# Shaping a minibinder against a TfoX N-terminal domain protein

The starting design is a helical minibinder of 90 residues, set against a bacterial TfoX N-terminal domain-containing protein.

Target sequence: MTPKYKGPSEALAAYDAALMTVIGEEHKGAANPYSSLNGNMFSFLGKEGELALRLGKAEREDFIAAFDSHLAVSYDTVMKEYVAVPDEMLLNQPDETARWLQASYDYAKTLKPKPTKRAKPTK

Starting design: SIAEFIDRLKKRVARLLHEGKVKAMIRYLKDVKRLLKNSKTYNKILQKIIDFAEEHFPEDEPEPNYENVMKLMDLAEEAAAEAAAEAAAQ

Predicted starting complex, target first:
Amino acid sequence: MTPKYKGPSEALAAYDAALMTVIGEEHKGAANPYSSLNGNMFSFLGKEGELALRLGKAEREDFIAAFDSHLAVSYDTVMKEYVAVPDEMLLNQPDETARWLQASYDYAKTLKPKPTKRAKPTK
Amino acid sequence: SIAEFIDRLKKRVARLLHEGKVKAMIRYLKDVKRLLKNSKTYNKILQKIIDFAEEHFPEDEPEPNYENVMKLMDLAEEAAAEAAAEAAAQ
């Protein structure tokens, strides 16, 4: 059986709508939806529909204070640099979701590209 | 069950990768595979995960490539689903 996202379909649809607005593409992954730029993940959707956004330090602190949020958690591990987006924003505030997802994408643009495989000797 | 095994495996792998302990994570997977050497089903699952991990994670780094972490988690789910389907067909 091919794996698929088992969280709330409403959250996945809202995430994809925001991604379409910001980058013109739907999510990557199957059971674990995410987005990346040049090998750097910048957003993901948690198992229970929790959107997480990677932000630079200042914007991350501003987001957490403004929305009484916290760092995101994935597989019981705190995800450094990622903030948890309130469900109300994701589900009911698509323009604000897209604005913060845009901020996340802009932060990702500043990161060094990462290879997705181990480097191996060339030549 | 296969599903419970995979859930526990993913949580341990994620923690080790978050701590940058790629060598320890691969050793953990190989140790589990050896402990389950008599189960062709679990060994097949574990070998797929080990092969991906060795190909896609560089030696220990402070933070993992989280895109590769997500791909590994999807691979684990896919391998578990295939094994469960095979078991149900027997």
């Amino acid at each position: 059986m091919t794996p698929k996202y088992k969280g709330p379909s409403e959250a996945l649809a809202a995430y994809d709508a925001a991604l379409m607005t910001v980058i013109g593409e739907e999510h990557k992954g199957a059971a674990n939806p995410y987005s990346s730029l040049n090998g750097n993940m910048f957003s993901f959707l948690g198992k229970e529909g929790e959107l997480a956004l990677r932000l630079g330090k200042a914007e991350r602190e501003d987001f957490i204070a403004a929305f009484d949020s916290h760092l995101a958690v994935s597989y019981d591990t705190v995800m450094k640099e990622y903030v948890a987006v309130p469900d109300e924003m994701l589900l009911n505030q698509p323009d604000e979701t897209a604005r913060w997802l845009q901020a996340s994408y802009d932060y990702a643009k500043t990161l060094k590209p990462k290879p997705t495989k181990r480097a191996k000797p060339t030549k | 069950s296969i599903a419970e095994f995979i859930d526990r495996l993913k949580k341990r792998v994620a923690r080790l990768l978050h701590e940058g302990k790629v060598k320890a994570m691969i050793r953990y997977l190989k140790d589990v595979k050896r402990l389950l050497k008599n189960s062709k089903t679990y060994n097949k699952i574990l070998q797929k995960i080990i092969d991906f991990a060795e190909e896609h994670f560089p030696e220990d780094e402070p933070e993992p490539n989280y895109e590769n972490v997500m791909k590994l988690m999807d691979l684990a789910e896919e391998a578990a689903a295939e094994a469960a389907a095979e078991a149900a067909a027997q």

Binder helix 4 makes much of the contact. Its Tyr66, Glu67 and Met70 lie against the target's strands, around Tyr34 and Met41, while its Asp74 hydrogen-bonds to the target backbone from Ala30 to Asn32. Helix 1 meets the target loop carrying Tyr75, and helix 3 meets the target's basic tail.

Every structure and outcome here is a computed prediction, with no laboratory measurement behind it. Swaps are always in the binder, and each mutant is built on and compared with the baseline, the best design so far.

## 1. Positions 66, 67 and 73

Mutant: Tyr66→Lys + Glu67→Gln + Met73→Pro; predicted classification: affinity-reducing. Gln67 gives up a salt bridge to target Lys28, and Pro73 only grazes target Tyr75, where methionine packs. Proline may also strain helix 4, though no swap is isolated.

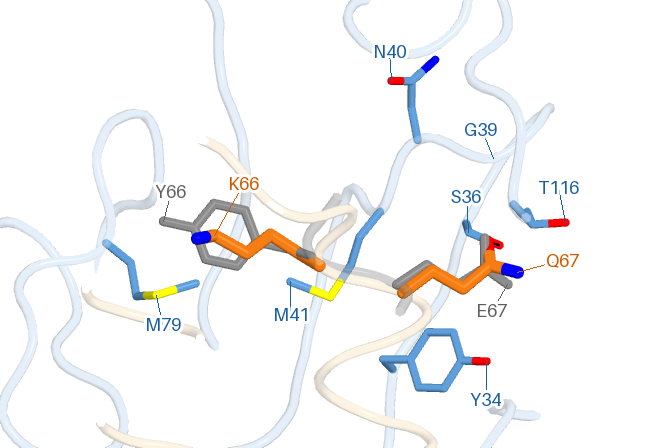
Glu67→Gln and Tyr66→Lys near target Tyr34, Ser36 and Met41, with old side chains gray, new ones orange and target residues blue. These views use one predicted model apiece and draw its polar contacts as dashes; only those that persist from model to model count as bonds in the text.

## 2. Position 56

With His56→Tyr included, the binder is predicted to track the baseline closely. Either ring rests against target Lys117, so tyrosine seems to add little. Histidine stays.

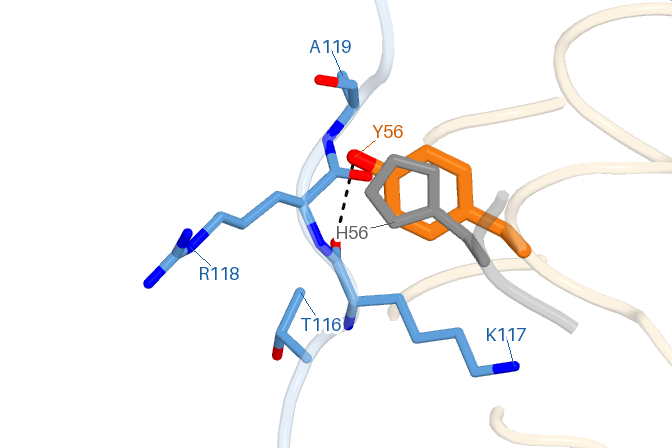
His56→Tyr beside target Lys117 and Arg118.

## 3. Position 67

Change: Glu67→Gly. Predicted hold on the target: far looser. Glutamate pairs with target Lys28 and hydrogen-bonds to Tyr34 and Ser36, whereas glycine hardly reaches this surface. Removing the side chain probably leaves a gap and makes the helix more flexible.

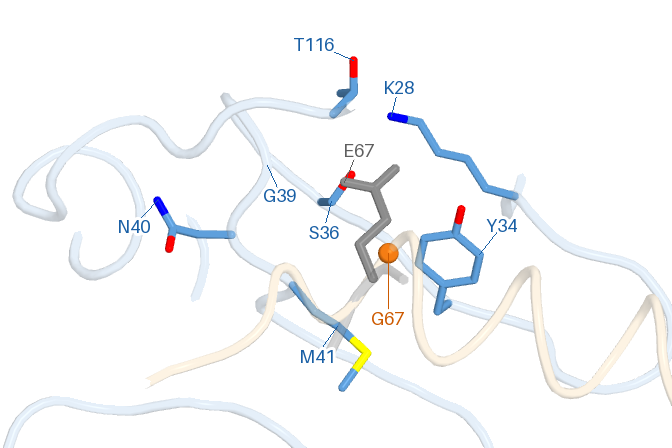
Glu67→Gly near target Lys28, Tyr34 and Ser36.

## 4. Positions 64 and 67

Pro64→Glu + Glu67→Gln is predicted to reduce affinity. Glu64 forms a salt bridge with target Arg54 but approaches the like-charged Glu81. Gln67 again lacks the bridge to target Lys28, and helix 3 loses bonds to the target's tail. These costs may outweigh the gain.

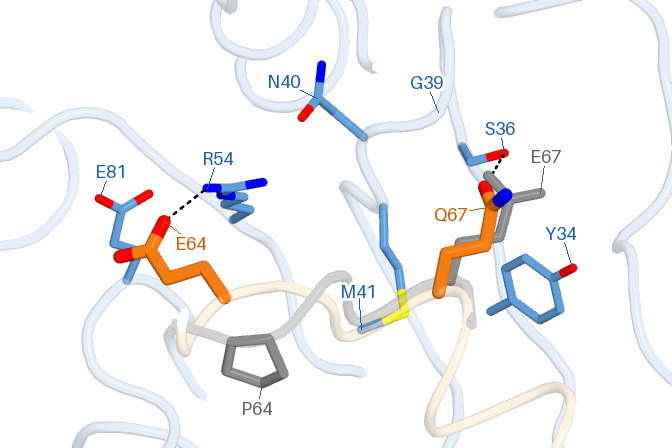
Glu67→Gln and Pro64→Glu near target Tyr34, Arg54 and Glu81.

## 5. Positions 14, 65 and 74

Carrying Ala14→Asn + Asn65→Leu + Asp74→Lys, the binder is expected to fall far below the baseline. No reliable bound arrangement emerges, so contacts cannot explain the result. Lys74 is one suspect, since its side chain cannot accept hydrogen bonds as aspartate does.

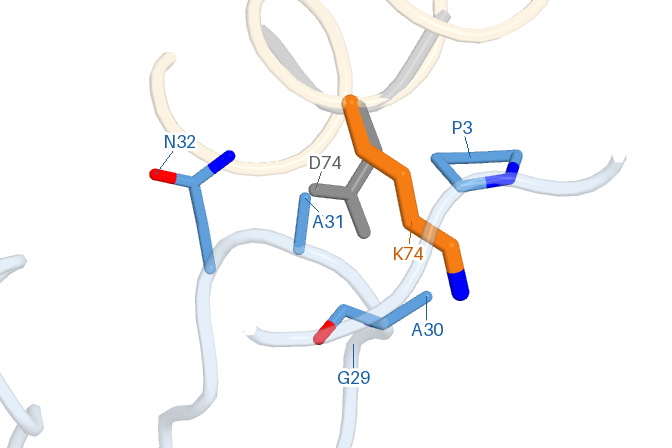
Asp74→Lys, overlaid on the earlier design's pose, near target Ala30, Ala31 and Asn32.

## 6. Positions 77 and 82

Glu77→Tyr + Glu82→Ser loosens the predicted hold. Tyr77 touches the same target residues, Pro3 and Ala31, and Ser82 makes no lasting contact. Binder Asp74 stops packing against target Ala30, and binder Glu54 loses its bond to target Arg118, both possible contributors.

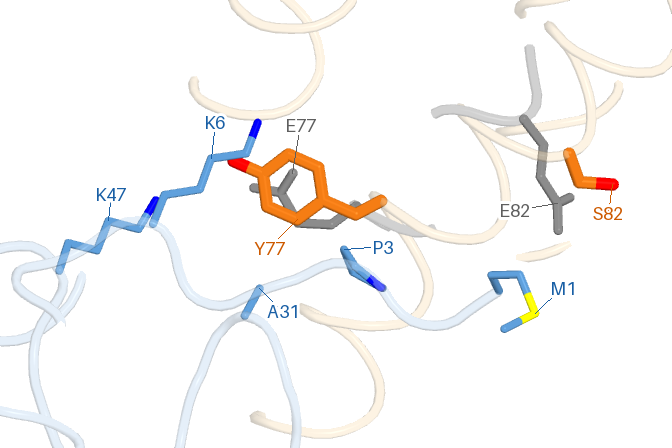
Glu77→Tyr and Glu82→Ser near target Met1, Pro3 and Ala31.

## 7. Positions 10 and 74

Mutant: Lys10→Phe + Asp74→Ser; predicted classification: affinity-reducing. Phe10 maintains packing against target Tyr75. Ser74 still hydrogen-bonds to target Asn32 but loses the bonds to that loop's backbone, plausibly the greater cost.

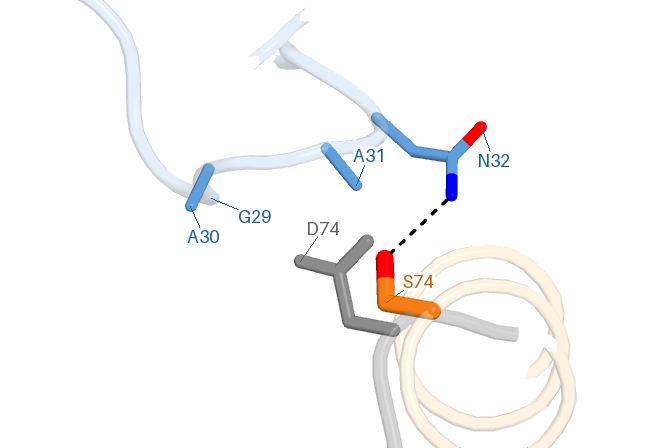
Asp74→Ser beside target Ala30, Ala31 and Asn32.

## 8. Position 10

With Lys10→Leu included, the binder is predicted to outbind the baseline. Leucine preserves the contact with target Tyr75 while removing a positive charge near target Lys47, which probably relieves repulsion. This mutant becomes the baseline.

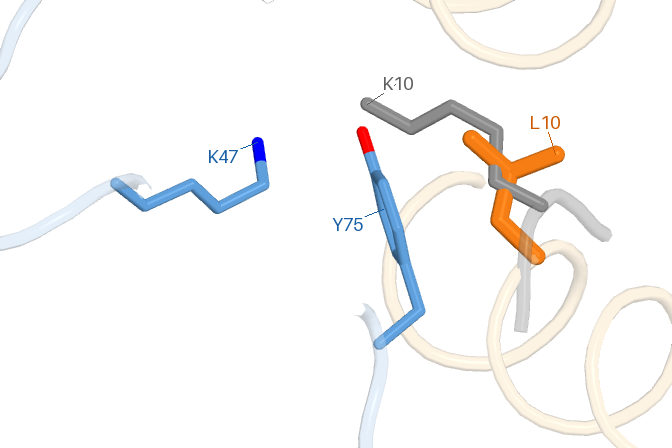
Lys10→Leu near target Lys47 and Tyr75.

## 9. Position 67

Change: Glu67→Val. Predicted hold on the target: tighter. In this baseline, glutamate touches target Tyr34 and hydrogen-bonds to Ser36. Valine nestles among target Tyr34, Gly39, Met41 and Thr116. The site appears to reward compact nonpolar bulk, which neither glycine nor glutamine supplies. Val67 is carried forward.

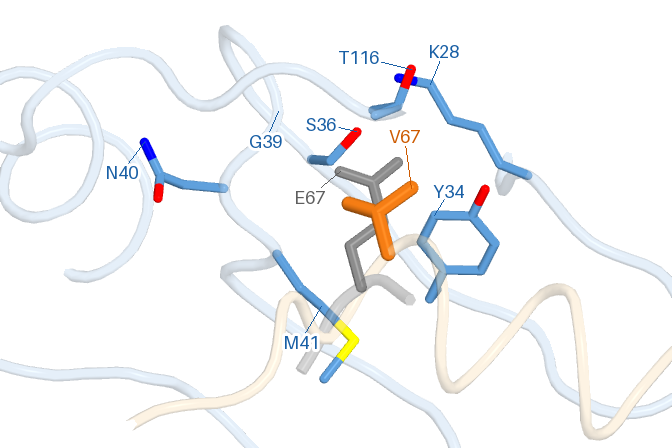
Glu67→Val among target Tyr34, Gly39, Met41 and Thr116.

## 10. Positions 10 and 63

Leu10→Ile + Glu63→Trp is computed to be affinity-reducing. Trp63 removes a negative charge near target Glu81 and leans on Lys80. However, Ile10 loses target Tyr75, and binder Lys11 loses both that ring and its salt bridge to target Asp76. Isoleucine's earlier branching may fit poorly here.

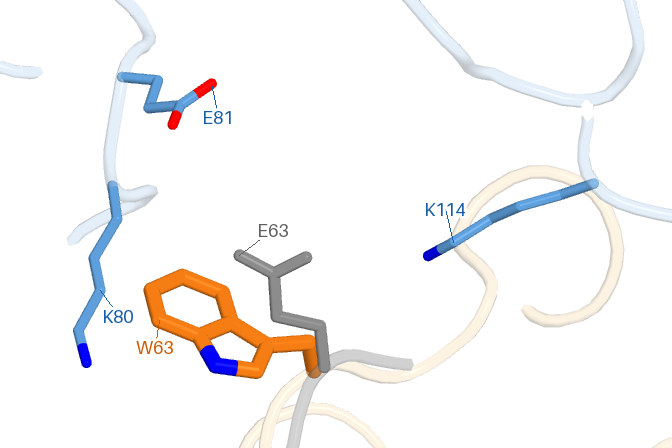
Glu63→Trp near target Lys80 and Glu81.

## 11. Positions 14 and 18

As long as Ala14→Ser + His18→Asn is included, the binder is expected to outbind the baseline. Where alanine only brushes the target, serine hydrogen-bonds to Thr77 and the Ser74 backbone. Asn18 keeps target Thr77 but loses Lys80. The new bonds are a plausible cause, though the swaps are not separated. Both are kept.

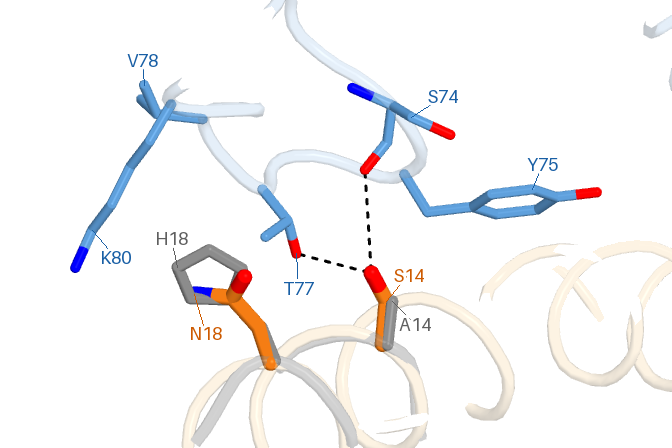
His18→Asn and Ala14→Ser near target Ser74, Thr77 and Lys80.

## 12. Positions 55 and 73

Glu55→Asp + Met73→Ile makes the modelled hold much looser. The shorter Asp55 trades a salt bridge with target Lys117 for a backbone bond to Arg118. Ile73 still meets target Tyr75, but binder Ser14 and Asp74 lose hydrogen bonds to target Thr77 and Asn32, respectively, suggesting a shifted fit.

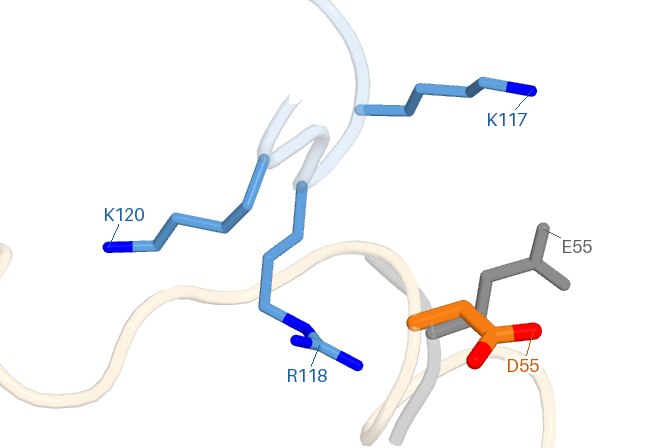
Glu55→Asp beside target Lys117 and Arg118.

## 13. Positions 59 and 74

Mutant: Glu59→Gln + Asp74→Asn; predicted classification: affinity-neutral. Neither residue at 59 engages the target steadily. Asn74 retains backbone bonds to target Ala31 and Asn32, which serine lacks, so hydrogen-bond geometry may matter more than charge. The baseline stands.

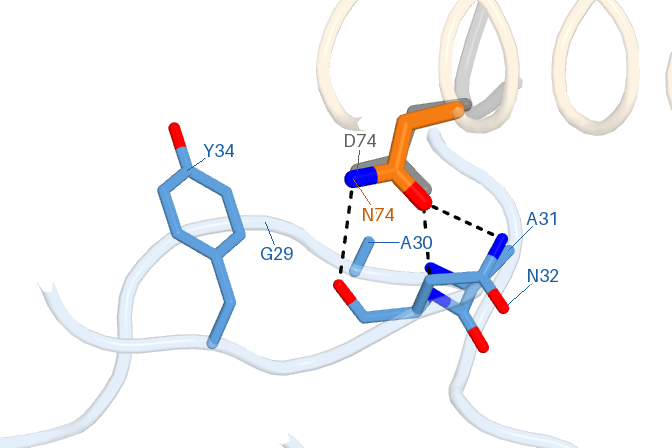
Asp74→Asn beside target Ala30, Ala31 and Asn32.

## 14. Positions 11 and 77

With Lys11→Gln + Glu77→Gln, the binder is predicted to underperform the baseline by a wide margin. Both glutamines still touch the target, but the salt bridges from Lys11 to target Asp76 and from Glu77 to target Lys47 vanish. New bridges elsewhere apparently fail to compensate.

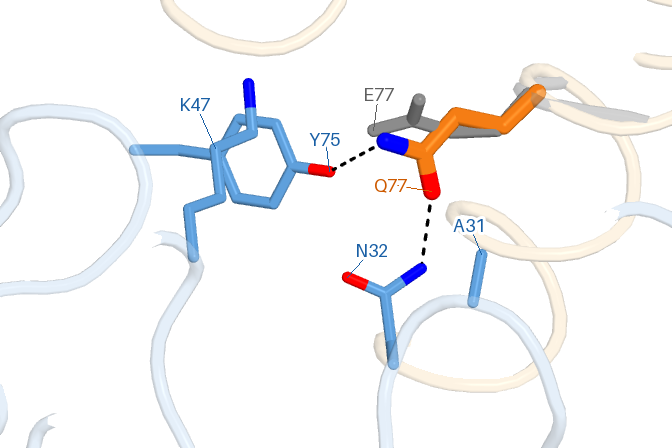
Glu77→Gln near target Asn32, Lys47 and Tyr75.

## 15. Position 55

Change: Glu55→Ser. Predicted hold: neither tighter nor looser. Serine exchanges the salt bridge with target Lys117 for packing against Arg118 and a backbone bond to Ala119. That bridge therefore seems replaceable. The swap is not kept.

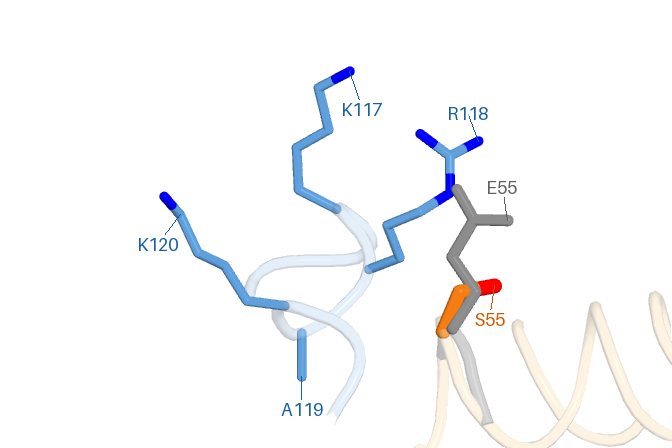
Glu55→Ser beside target Lys117, Arg118 and Ala119.

## 16. Positions 15, 65 and 73

Arg15→Lys + Asn65→Arg + Met73→Leu is predicted to reduce affinity. Each new residue preserves the old contacts, so the cause may be indirect. Binder Ser14 and Asn68 lose hydrogen bonds to target Thr77 and Thr116, respectively, and binder Val67 loses contact with target Gly39.

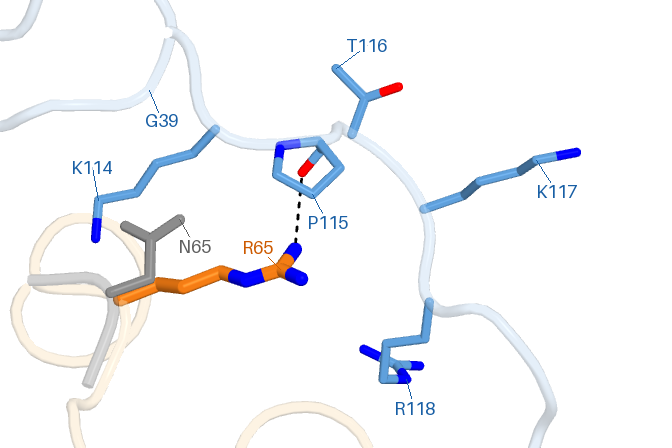
Asn65→Arg near target Gly39, Pro115 and Thr116.

## 17. Positions 59, 71 and 73

Carrying Glu59→Gly + Lys71→Asn + Met73→Ile, the binder is expected to trail far behind the baseline. Asn71 gains a hydrogen bond to target Tyr34, and Ile73 stays against Tyr75. Yet the same bonds from binder Ser14 and Asn68 disappear, along with Glu77's bridge to target Lys47, again suggesting a disturbed fit.

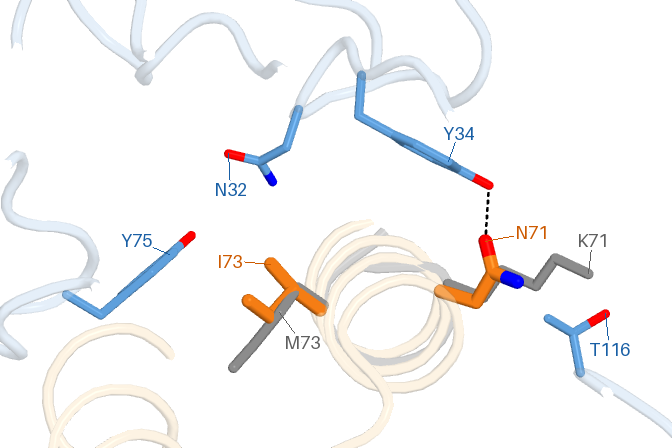
Met73→Ile and Lys71→Asn near target Tyr34 and Tyr75.

## 18. Positions 18, 66 and 78

Asn18→His + Tyr66→Glu + Glu78→Leu tightens the predicted hold. Glu66 stays against target Met41 while adding a salt bridge to Arg54 and a hydrogen bond to Tyr82. Leu78 covers target Lys4, Ala30 and Ala31, where glutamate has no stable contact. The restored His18 touches target Thr77 and Met79. Any of these may contribute, and all three swaps are kept.

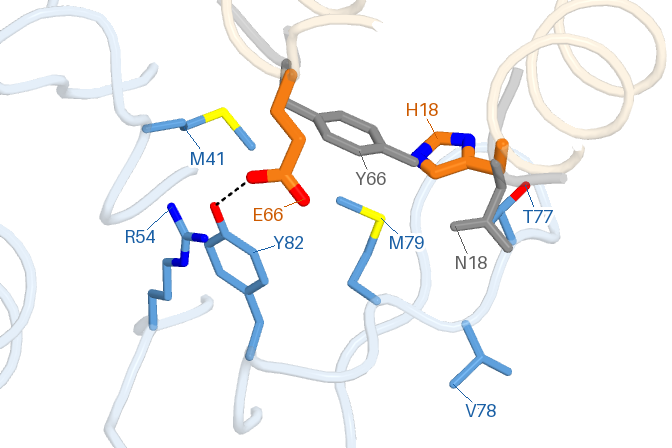
Tyr66→Glu and Asn18→His near target Arg54, Thr77, Met79 and Tyr82.

## What this target wants

Mutant 18 is the best design overall, with a confident modelled interface and far better predicted binding than the start. Its net changes are Lys10→Leu + Ala14→Ser + Tyr66→Glu + Glu67→Val + Glu78→Leu.

Final design: SIAEFIDRLLKRVSRLLHEGKVKAMIRYLKDVKRLLKNSKTYNKILQKIIDFAEEHFPEDEPEPNEVNVMKLMDLAELAAAEAAAEAAAQ

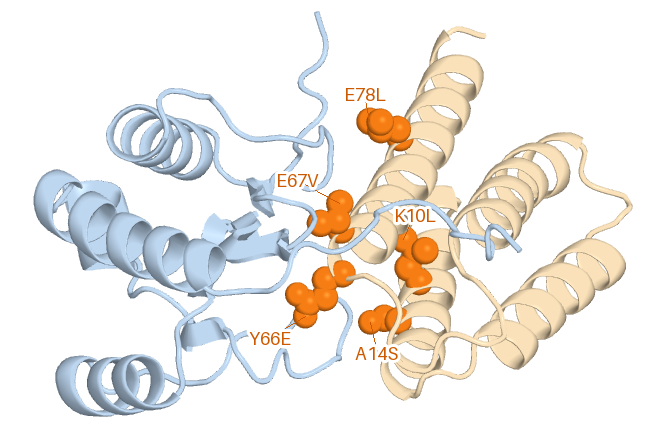
The final complex, with the target pale blue, the binder pale orange and side chains that differ from the start as orange spheres.

On binder helix 4, the predictions favor nonpolar packing: compact Val67 and the never-varied Met70 against the target's strands, Met73 against target Tyr75, and Leu78 over target Ala30 and Ala31. Polar residues complete this face, with aspartate or asparagine at 74 bonding to the target backbone, and glutamates at 66 and 77 pairing with target Arg54 and Lys47.

On helix 1, they favor leucine at 10 against target Tyr75, lysine at 11 opposite target Asp76, and a small hydroxyl side chain at 14 beside target Thr77.

They disfavor a positive charge at binder position 10 and glycine at 67. From combined swaps, and so with less certainty, they also argue against serine or lysine at 74, neutralizing 11 and 77 together, and replacing Met73, even with another hydrophobic residue.